Client: Which surface of the target does this binder cover? The target is an ADP-ribosylation factor from Hexamita inflata, and the design is a 75-residue minibinder.

Target: MQNIFNCLFRRRVLRVVLLGLSGSGKSCLLQSWKNDPQLPTYPTIGFNVVTMQRKNATIQFWDVGGDKRLRGLWRFYVTGADSIIFVIDSTVRDYNQIQETKFELHTILTNNDLKSTPIIVLFNKNDQVNKMNEEELEEEYKLKAVFQKRKGKTIMVSANFLNGVEDVMKCITKGK

Starting design: SESPLSLVIKSYEKQKKKAEKKLKKTKDKEEAEELEIFIELLEKGIKKGKDEKKRRRKMLEQMGFGPEFIWNNLQ

Here is the predicted structure of the unmutated complex.
């Protein structure tokens, strides 16, 4: 019983690039996934990459800096990625910060090299009292129509409770 | 079966090769400058990964493991 399914389904390495502005909670979210014993990860000390082992795939999460000076490199990091994760702080209500987030997200969503690449938008900090609810997030970011026309979805997540993590893993492994 | 560390090094090397090919073809000065920075970042990561493999090899040797076991665990 042990190896027939493994022989039929190639073991593969999936490269997932995590993007998001500084302060989105991207690193804290990834750190919480690293520390959960139900999510077997391997230390890759010295890299901005977290490796997670799943039944049929090894997932590499590439944590790319969100600092403004490094955003010019995002287009190179995303080349050949199996999935893109874009992390948004759902508690941010400041107009300028929202516009900056929308601009960077739009740049990724309209990148011609990513037309067939699933883009998963994570609304992070969903456990916080001051978060935007689903109606507020849709009014602000208007992603329902976007994901009717391309691969990807939105998922509500939290580092404290690991909410949404299994949905994220399903999207990553199903998108291939 | 390769270790997670070796797989990350390979992934960095693959991205570096792609970036080097694009650097040779690009006519955009700004893109070339950004590619050079990106390649340097990848090279630094590859070096850190290889240094970490050496550190893990030394640790396993100090614990008394033989060379065949060490090779199988670090490849």
């Amino acid at each position: 019983m042990q190896n027939i399914f493994n022989c039929l389904f190639r073991r593969r390495v999936l490269r997932v690039v995590l993007l998001g502005l500084s302060g989105s909670g991207k690193s804290c979210l990834l750190q919480s996934w690293k520390n959960d014993p139900q999510l077997p990860t391997y230390p890759t000390i010295g890299f901005n990459v977290v490796t997670m082992q799943r039944k049929n795939a090894t997932i590499q999460f590439w944590d790319v800096g969100g600092d403004k000076r490094l955003r010019g490199l995002w287009r190179f990091y995303v080349t050949g990625a199996d999935s893109i994760i874009f992390v948004i702080d759902s508690t941010v209500r400041d107009y300028n910060q929202i516009q900056e987030t929308k601009f960077e997200l739009h740049t990724i969503l309209t990148n011609n090299d990513l037309k067939s690449t699933p883009i998963i938008v994570l609304f992070n900090k969903n456990d916080q009292v001051n978060k935007m609810n689903e109606e507020e997030l849709e009014e602000e970011y208007k992603l329902k129509a976007v994901f009717q026309k391309r691969k990807g979805k939105t998922i509500m997540v939290s580092a404290n409770f690991l909410n949404g993590v299994e949905d994220v893993m399903k999207c990553i492994t199903k998108g291939k | 079966s390769e270790s997670p560390l070796s797989l990350v090094i390979k992934s960095y090397e693959k991205q570096k090769k792609k970036a080097e090919k694009k650097l040779k073809k690009t006519k955009d000065k700004e893109e070339a400058e950004e590619l050079e920075i990106f390649i340097e970042l990848l090279e630094k990561g590859i070096k850190k990964g290889k240094d970490e493999k050496k550190r893990r090899r030394k640790m396993l040797e100090q614990m008394g493991f033989g060379p065949e076991f060490i090779w199988n665990n670090l490849q």

Consultant: It covers a largely hydrophobic patch. Binder helix 1 crosses the target strands carrying Val13, Arg15, Val49, Gln60 and Trp62. Helix 2 meets the target helix bearing Leu73, Arg75, Phe76 and Tyr77, and both approach the target loop from Tyr42 to Phe47. All structures and binding effects here are computed, not measured.

Client: Each trial mutates the best binder so far, the parent. Does Glu34Asp with Leu41Ile compromise recognition of the target?

Consultant: No, predicted recognition improves, and this becomes the parent. In helix 2, the shorter Asp34 keeps the salt bridge to target Arg75 and still rests against Leu73 and Phe76. Ile41, like the leucine, only grazes target Leu73 and Tyr77. The contacts don't explain the gain, and neither mutation can be credited alone.

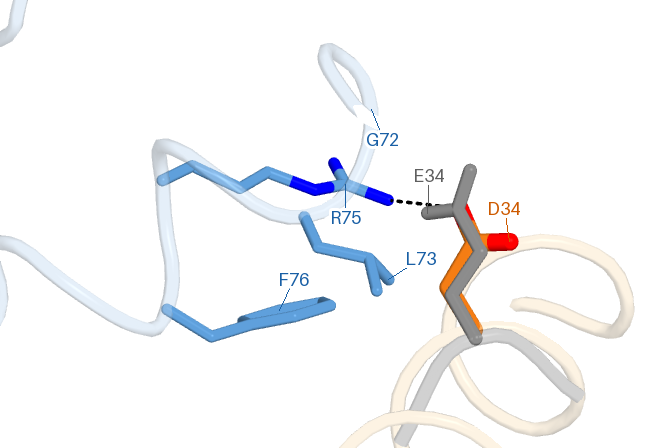
Glu34Asp near target Leu73, Arg75 and Phe76, with the old side chain gray, the new one orange and target residues blue. Throughout, dashed lines are the polar contacts of just the one model drawn; the discussion ignores those that don't recur across predictions.

Client: Does Ser1Glu with Leu5Val sacrifice binding strength?

Consultant: No, predicted strength is preserved, and the parent stays. The binder's first residue merely trades a glancing contact with target Arg11 for one with Arg10. In helix 1, the smaller Val5 still reaches target Ile45.

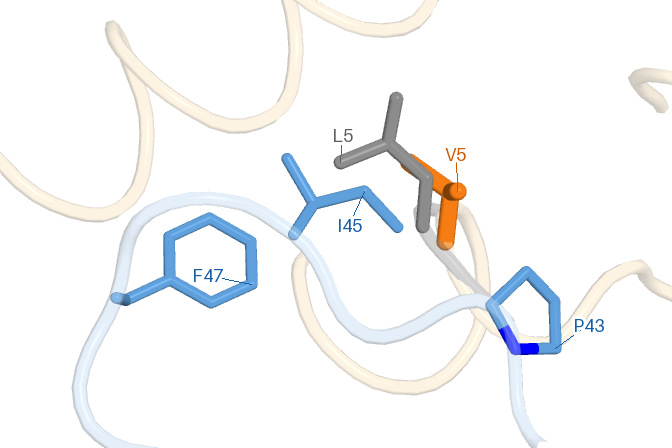
Leu5Val near target Pro43, Ile45 and Phe47.

Client: Relative to the parent, is Leu7Gln a tighter or a looser binder?

Consultant: Neither; predicted affinity matches, so it isn't kept. This helix 1 position loses its packing against target Val13 but retains its backbone hydrogen bond to Gln60. Binder Leu5 and Glu52 also let go of target Ile45, at no evident cost.

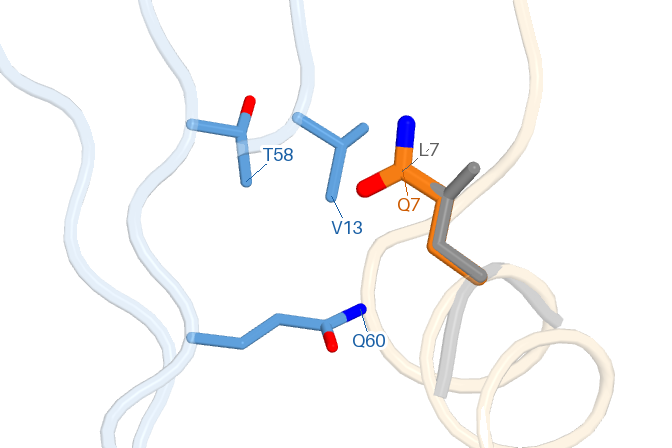
Leu7Gln near target Val13, Thr58 and Gln60.

Client: How would you characterise the impact of Gly49Phe on the bound state?

Consultant: The modelled bound state is destabilised, and the mutation is dropped. The helix 2 glycine only skims target Phe47, whereas the ring presses against Tyr42 and Thr44. Target Tyr42 leaves binder Pro4 for Leu5 and Val8, and Ile45 loses Leu5 and Glu52. This particular rearrangement of the loop contacts may cost more than the ring adds.

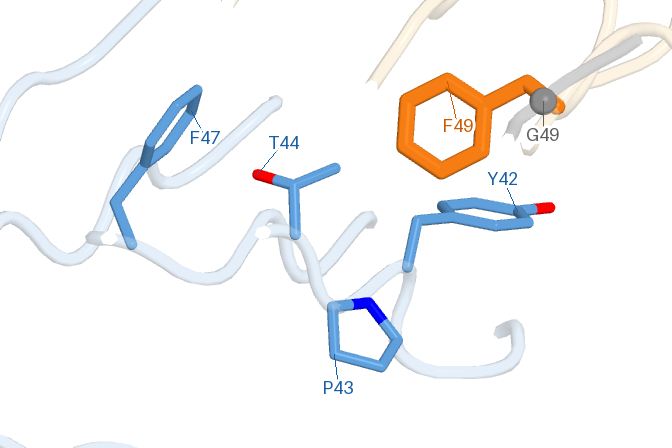
Gly49Phe near target Tyr42, Thr44 and Phe47.

Client: What is the expected binding outcome of Leu35Ile?

Consultant: Probably unchanged binding, so leucine stays. Either isomer gives helix 2 a nonpolar surface against target Phe76. Elsewhere, binder Leu5 moves from target Ile45 to Phe47, joined by Ile9, while binder Gln15 loses its packing with target Arg15 and Trp62.

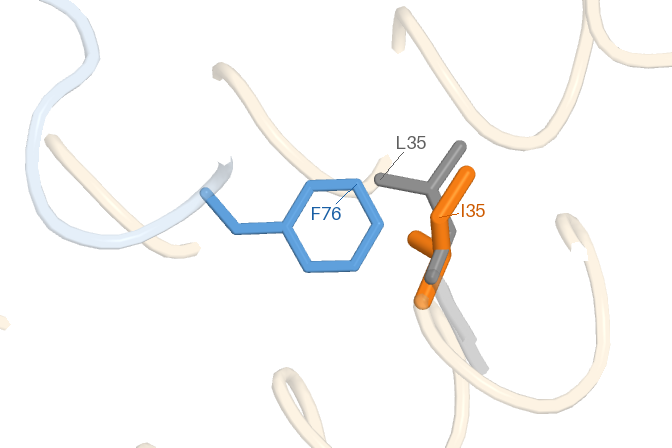
Leu35Ile beside target Phe76.

Client: Does Leu7Glu with Lys48Leu strengthen the binder's hold?

Consultant: No, predicted binding gets far weaker, and the pair is discarded. The variant has no reliable bound arrangement to inspect. In the parent, Leu7 lies against target Val13, and Lys48 in helix 2 touches target Gly46 and hydrogen-bonds to its backbone. A charge beside valine or the loss of that bond could hurt, but this trial can't separate them.

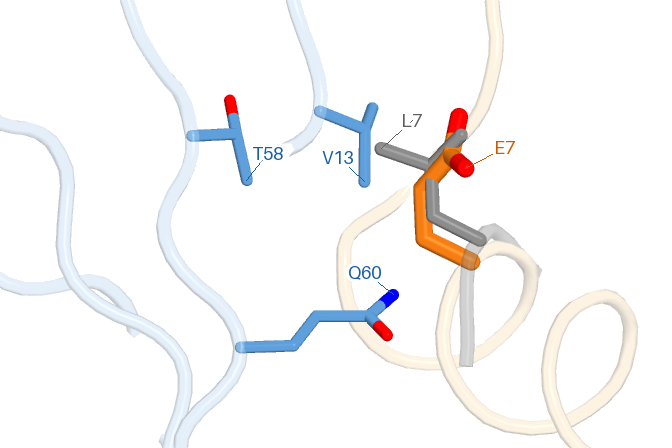
Leu7Glu overlaid on the parent's pose, near target Val13, Thr58 and Gln60.

Client: Does Lys18Arg compromise recognition?

Consultant: No, recognition is predicted to improve, making this the new parent. The helix 1 lysine hardly reaches target Thr79 and Gly80, while arginine settles against Thr79. Its broad guanidinium group probably fits that loop well enough to offset the nearby positive charge of target Arg15. Binder Leu5 also switches from target Ile45 to Phe47.

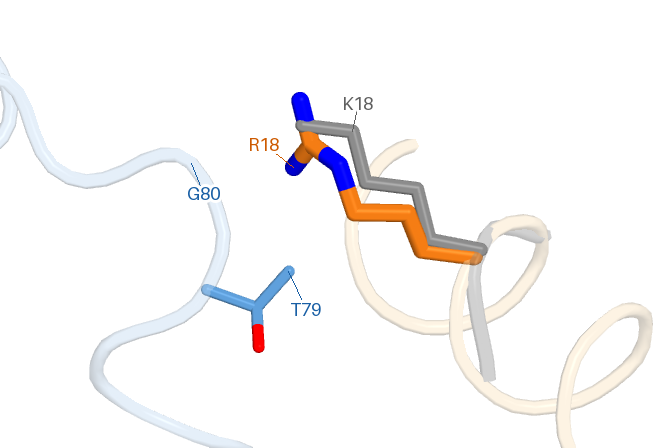
Lys18Arg near target Thr79 and Gly80.

Client: Does Phe38Leu sacrifice binding strength?

Consultant: Yes, a great deal of predicted strength is lost, so Phe38 stays. In the parent, its ring extends from helix 2 to target Phe76 and Tyr77. With leucine, no dependable complex emerges. I infer that this aromatic patch needs a large, flat partner, and hydrophobicity alone isn't enough.

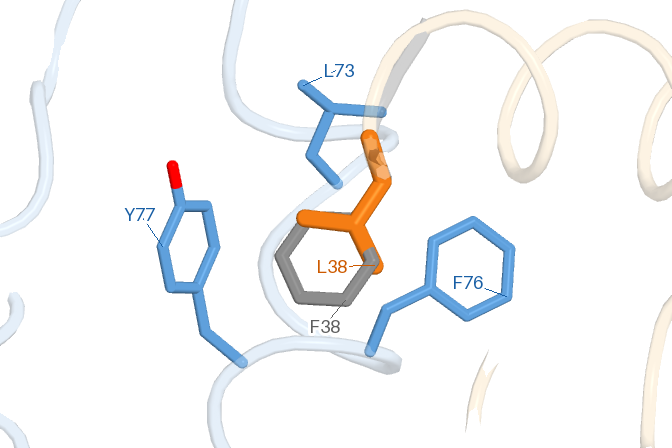
Phe38Leu overlaid on the parent's pose, near target Leu73, Phe76 and Tyr77.

Client: Is Gln15Val tighter or looser than the parent?

Consultant: Tighter, by prediction, and it is carried forward. In helix 1, glutamine hydrogen-bonds to target Arg15 and the backbone of Phe76 and Thr79. Valine gives up those bonds but keeps the packing against Arg15 and Trp62, and binder Ile9 gains contact with target Phe47. A compact nonpolar group may suit the tryptophan better, since burying an amide means stripping away its water.

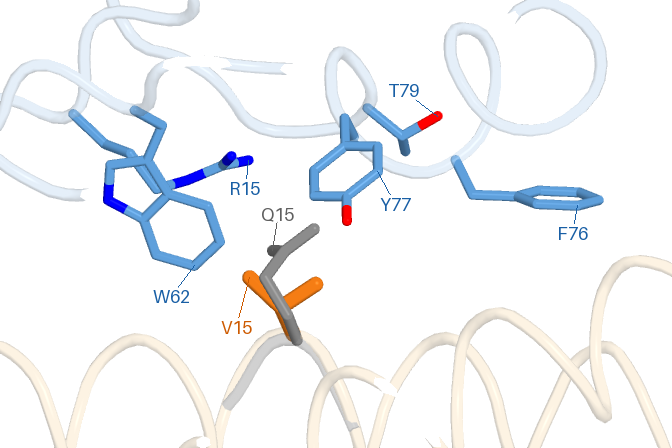
Gln15Val near target Arg15, Trp62, Phe76 and Thr79.

Client: How does Leu7Gln affect the bound state in this parent?

Consultant: The modelled bound state is essentially unaltered, and leucine is retained. This time glutamine keeps both the contact with target Val13 and the backbone bond to Gln60, so an uncharged polar side chain seems an adequate substitute.

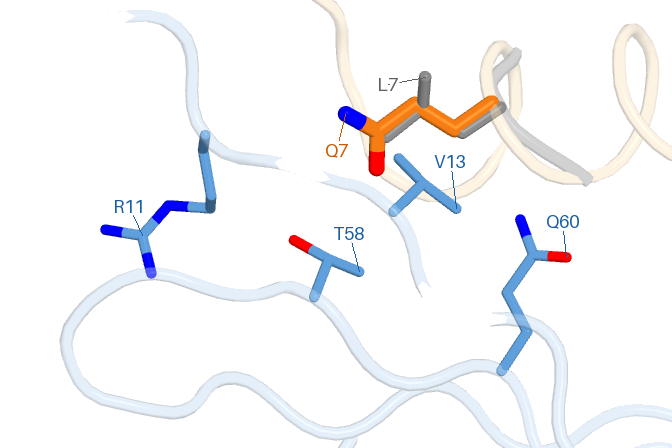
Leu7Gln near target Arg11, Val13 and Gln60.

Client: What is the expected outcome of Glu52Ala?

Consultant: Probably unchanged binding, and the parent stands. The helix 2 glutamate leans on target Ile45, which alanine scarcely reaches. That contact appears to contribute little.

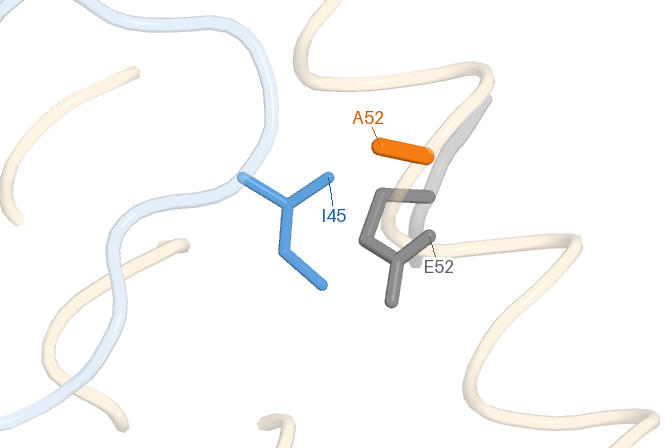
Glu52Ala beside target Ile45.

Client: Does Lys48Leu with Gly49His strengthen the hold?

Consultant: No, predicted binding stays roughly where it was, so neither is kept. The binder shifts. Leu48 leaves target Gly46 to lie against Tyr42, hydrogen-bonding to it through the backbone, and His49 meets target Pro40 and Tyr42. Binder Leu5 and Val8 pick up target Leu39, and Ile41 replaces Leu5 at target Phe47, while Pro4 loses Tyr42 and Thr51. Apparently a ring at 49 can be accommodated in this arrangement. Tolerance of Leu48 also casts suspicion on Glu7 in the earlier pair, though the parent and pose differ.

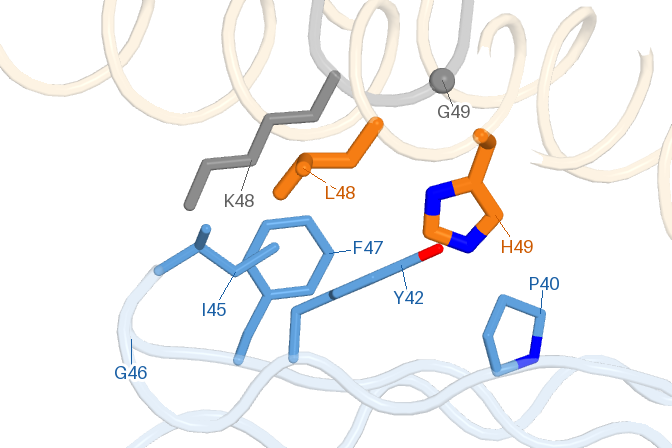
Lys48Leu and Gly49His near target Pro40, Tyr42, Gly46 and Phe47.

Client: Does Ala32Arg compromise recognition?

Consultant: No, predicted recognition is unaffected, and alanine stays. Neither side chain makes lasting contact with the target from this helix 2 position, so the added charge probably just meets water.

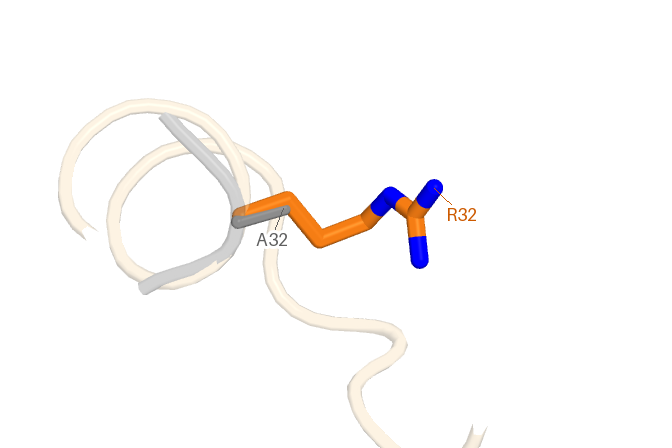
Ala32Arg, with no target residue close enough to draw.

Client: Does Tyr12Met sacrifice binding strength?

Consultant: No, computed strength is preserved, without displacing the parent. The helix 1 tyrosine sits among target Phe47, Val49 and Trp62; methionine loses only Val49. The pose shifts, with binder Leu5 and Val8 moving from target Phe47 to Tyr42, Pro4 releasing Tyr42, and Ile41 reaching Phe47. A flexible hydrophobic chain seems able to replace the ring here.

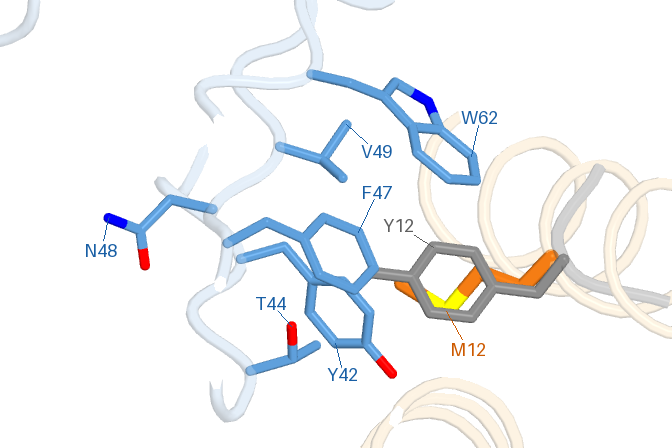
Tyr12Met near target Phe47, Val49 and Trp62.

Client: Is Phe38Asn with Ile46Val tighter or looser?

Consultant: Far looser in the prediction, so it is rejected. No trustworthy pose is found. Asparagine removes the ring facing target Phe76 and Tyr77, whereas binder Ile46, also in helix 2, only brushes target Phe47 in the parent. Given the leucine result, position 38 is the likelier cause, although Val46 isn't tested alone.

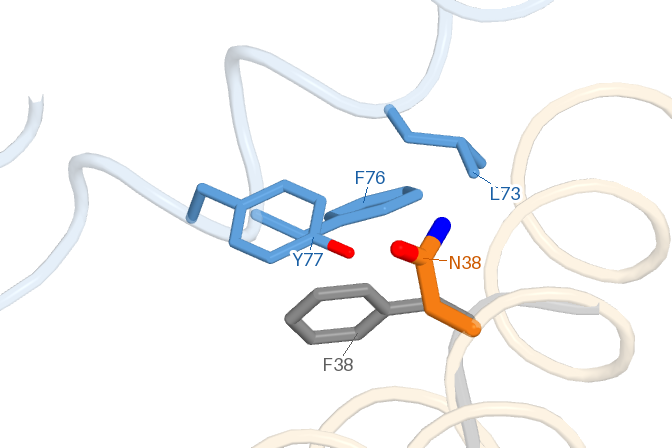
Phe38Asn overlaid on the parent's pose, near target Leu73, Phe76 and Tyr77.

Client: How would you characterise the impact of Leu7Gln with Lys44Glu?

Consultant: The predicted bound state is unaltered, and the parent remains. Gln7 again preserves the contacts with target Val13 and Gln60. Position 44 in helix 2 has no persistent target partner with either charge, which probably explains why the reversal is tolerated.

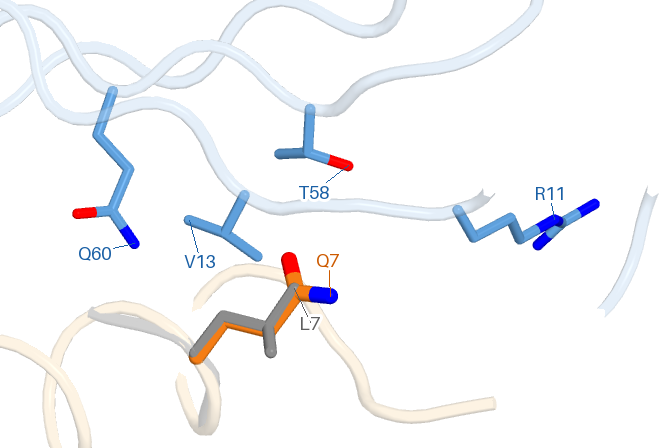
Leu7Gln near target Val13, Thr58 and Gln60.

Client: What is the expected outcome of Leu7Phe?

Consultant: Probably greatly diminished binding, so it is set aside. Phenylalanine still touches target Val13 and keeps the backbone bond to Gln60, so the contacts don't account for the drop. Since leucine and glutamine both fit, the ring may be too bulky or rigid.

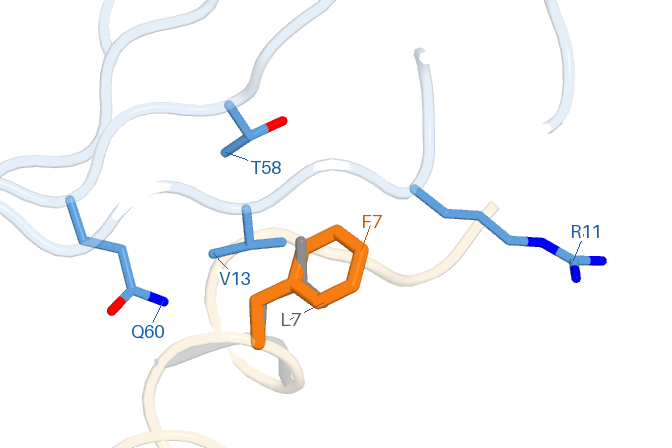
Leu7Phe near target Arg11, Val13 and Gln60.

Client: Does Ser11Val with Leu42Val strengthen the hold?

Consultant: No, predicted binding is far weaker, and neither is adopted. The variant has no convincing placement on the target. Valine can't reproduce the side-chain hydrogen bond from Ser11 in helix 1 to target Gln60. Binder Leu42 in helix 2 is only marginally in touch with target Trp62, but shortening it could disturb the binder's own packing, and valine is a poor helix former. Either mutation could be responsible.

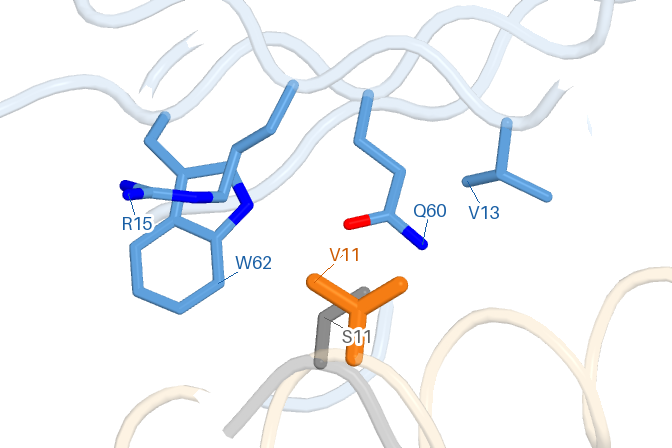
Ser11Val near target Val13, Arg15, Gln60 and Trp62.

Client: Which design is best overall?

Consultant: The one carrying Gln15Val, Lys18Arg, Glu34Asp and Leu41Ile. It is predicted to bind far better than the starting design, with a confidently modelled interface in which Arg18 also hydrogen-bonds to the backbone of target Thr79.

Final design: SESPLSLVIKSYEKVKKRAEKKLKKTKDKEEAEDLEIFIEILEKGIKKGKDEKKRRRKMLEQMGFGPEFIWNNLQ

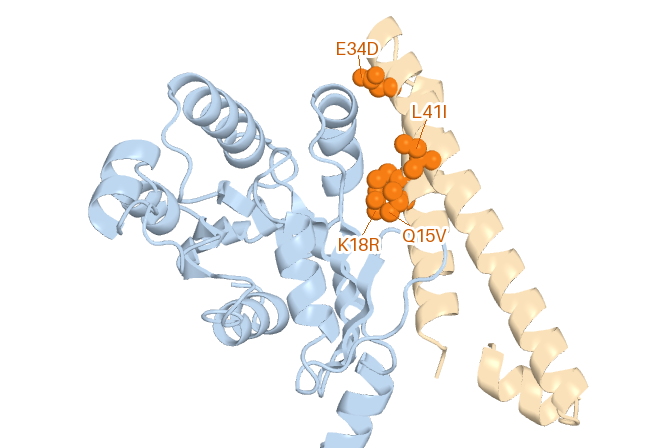
The final complex, with the target pale blue, the binder pale orange and side chains that differ from the start as orange spheres.

Client: What does this target want from a binder?

Consultant: The predictions favor an aromatic ring at binder position 38 against target Phe76 and Tyr77, flanked by leucine or isoleucine at 35 and an acid at 34 facing Arg75. On helix 1, they favor a sizeable hydrophobic residue at 12 between target Phe47 and Trp62, compact valine at 15 against Trp62, and arginine at 18 reaching Thr79. Position 7, beside target Val13, accepts leucine or glutamine. Ser11 is worth keeping for its bond to target Gln60, though its role isn't isolated.

They disfavor shrinking Phe38, placing phenylalanine at 7 or 49, and the pairs Leu7Glu with Lys48Leu and Ser11Val with Leu42Val. The changes tried at binder positions 32, 44 and 52 matter little, and exchanging contacts along the target's Tyr42 loop does not by itself bring a predicted gain.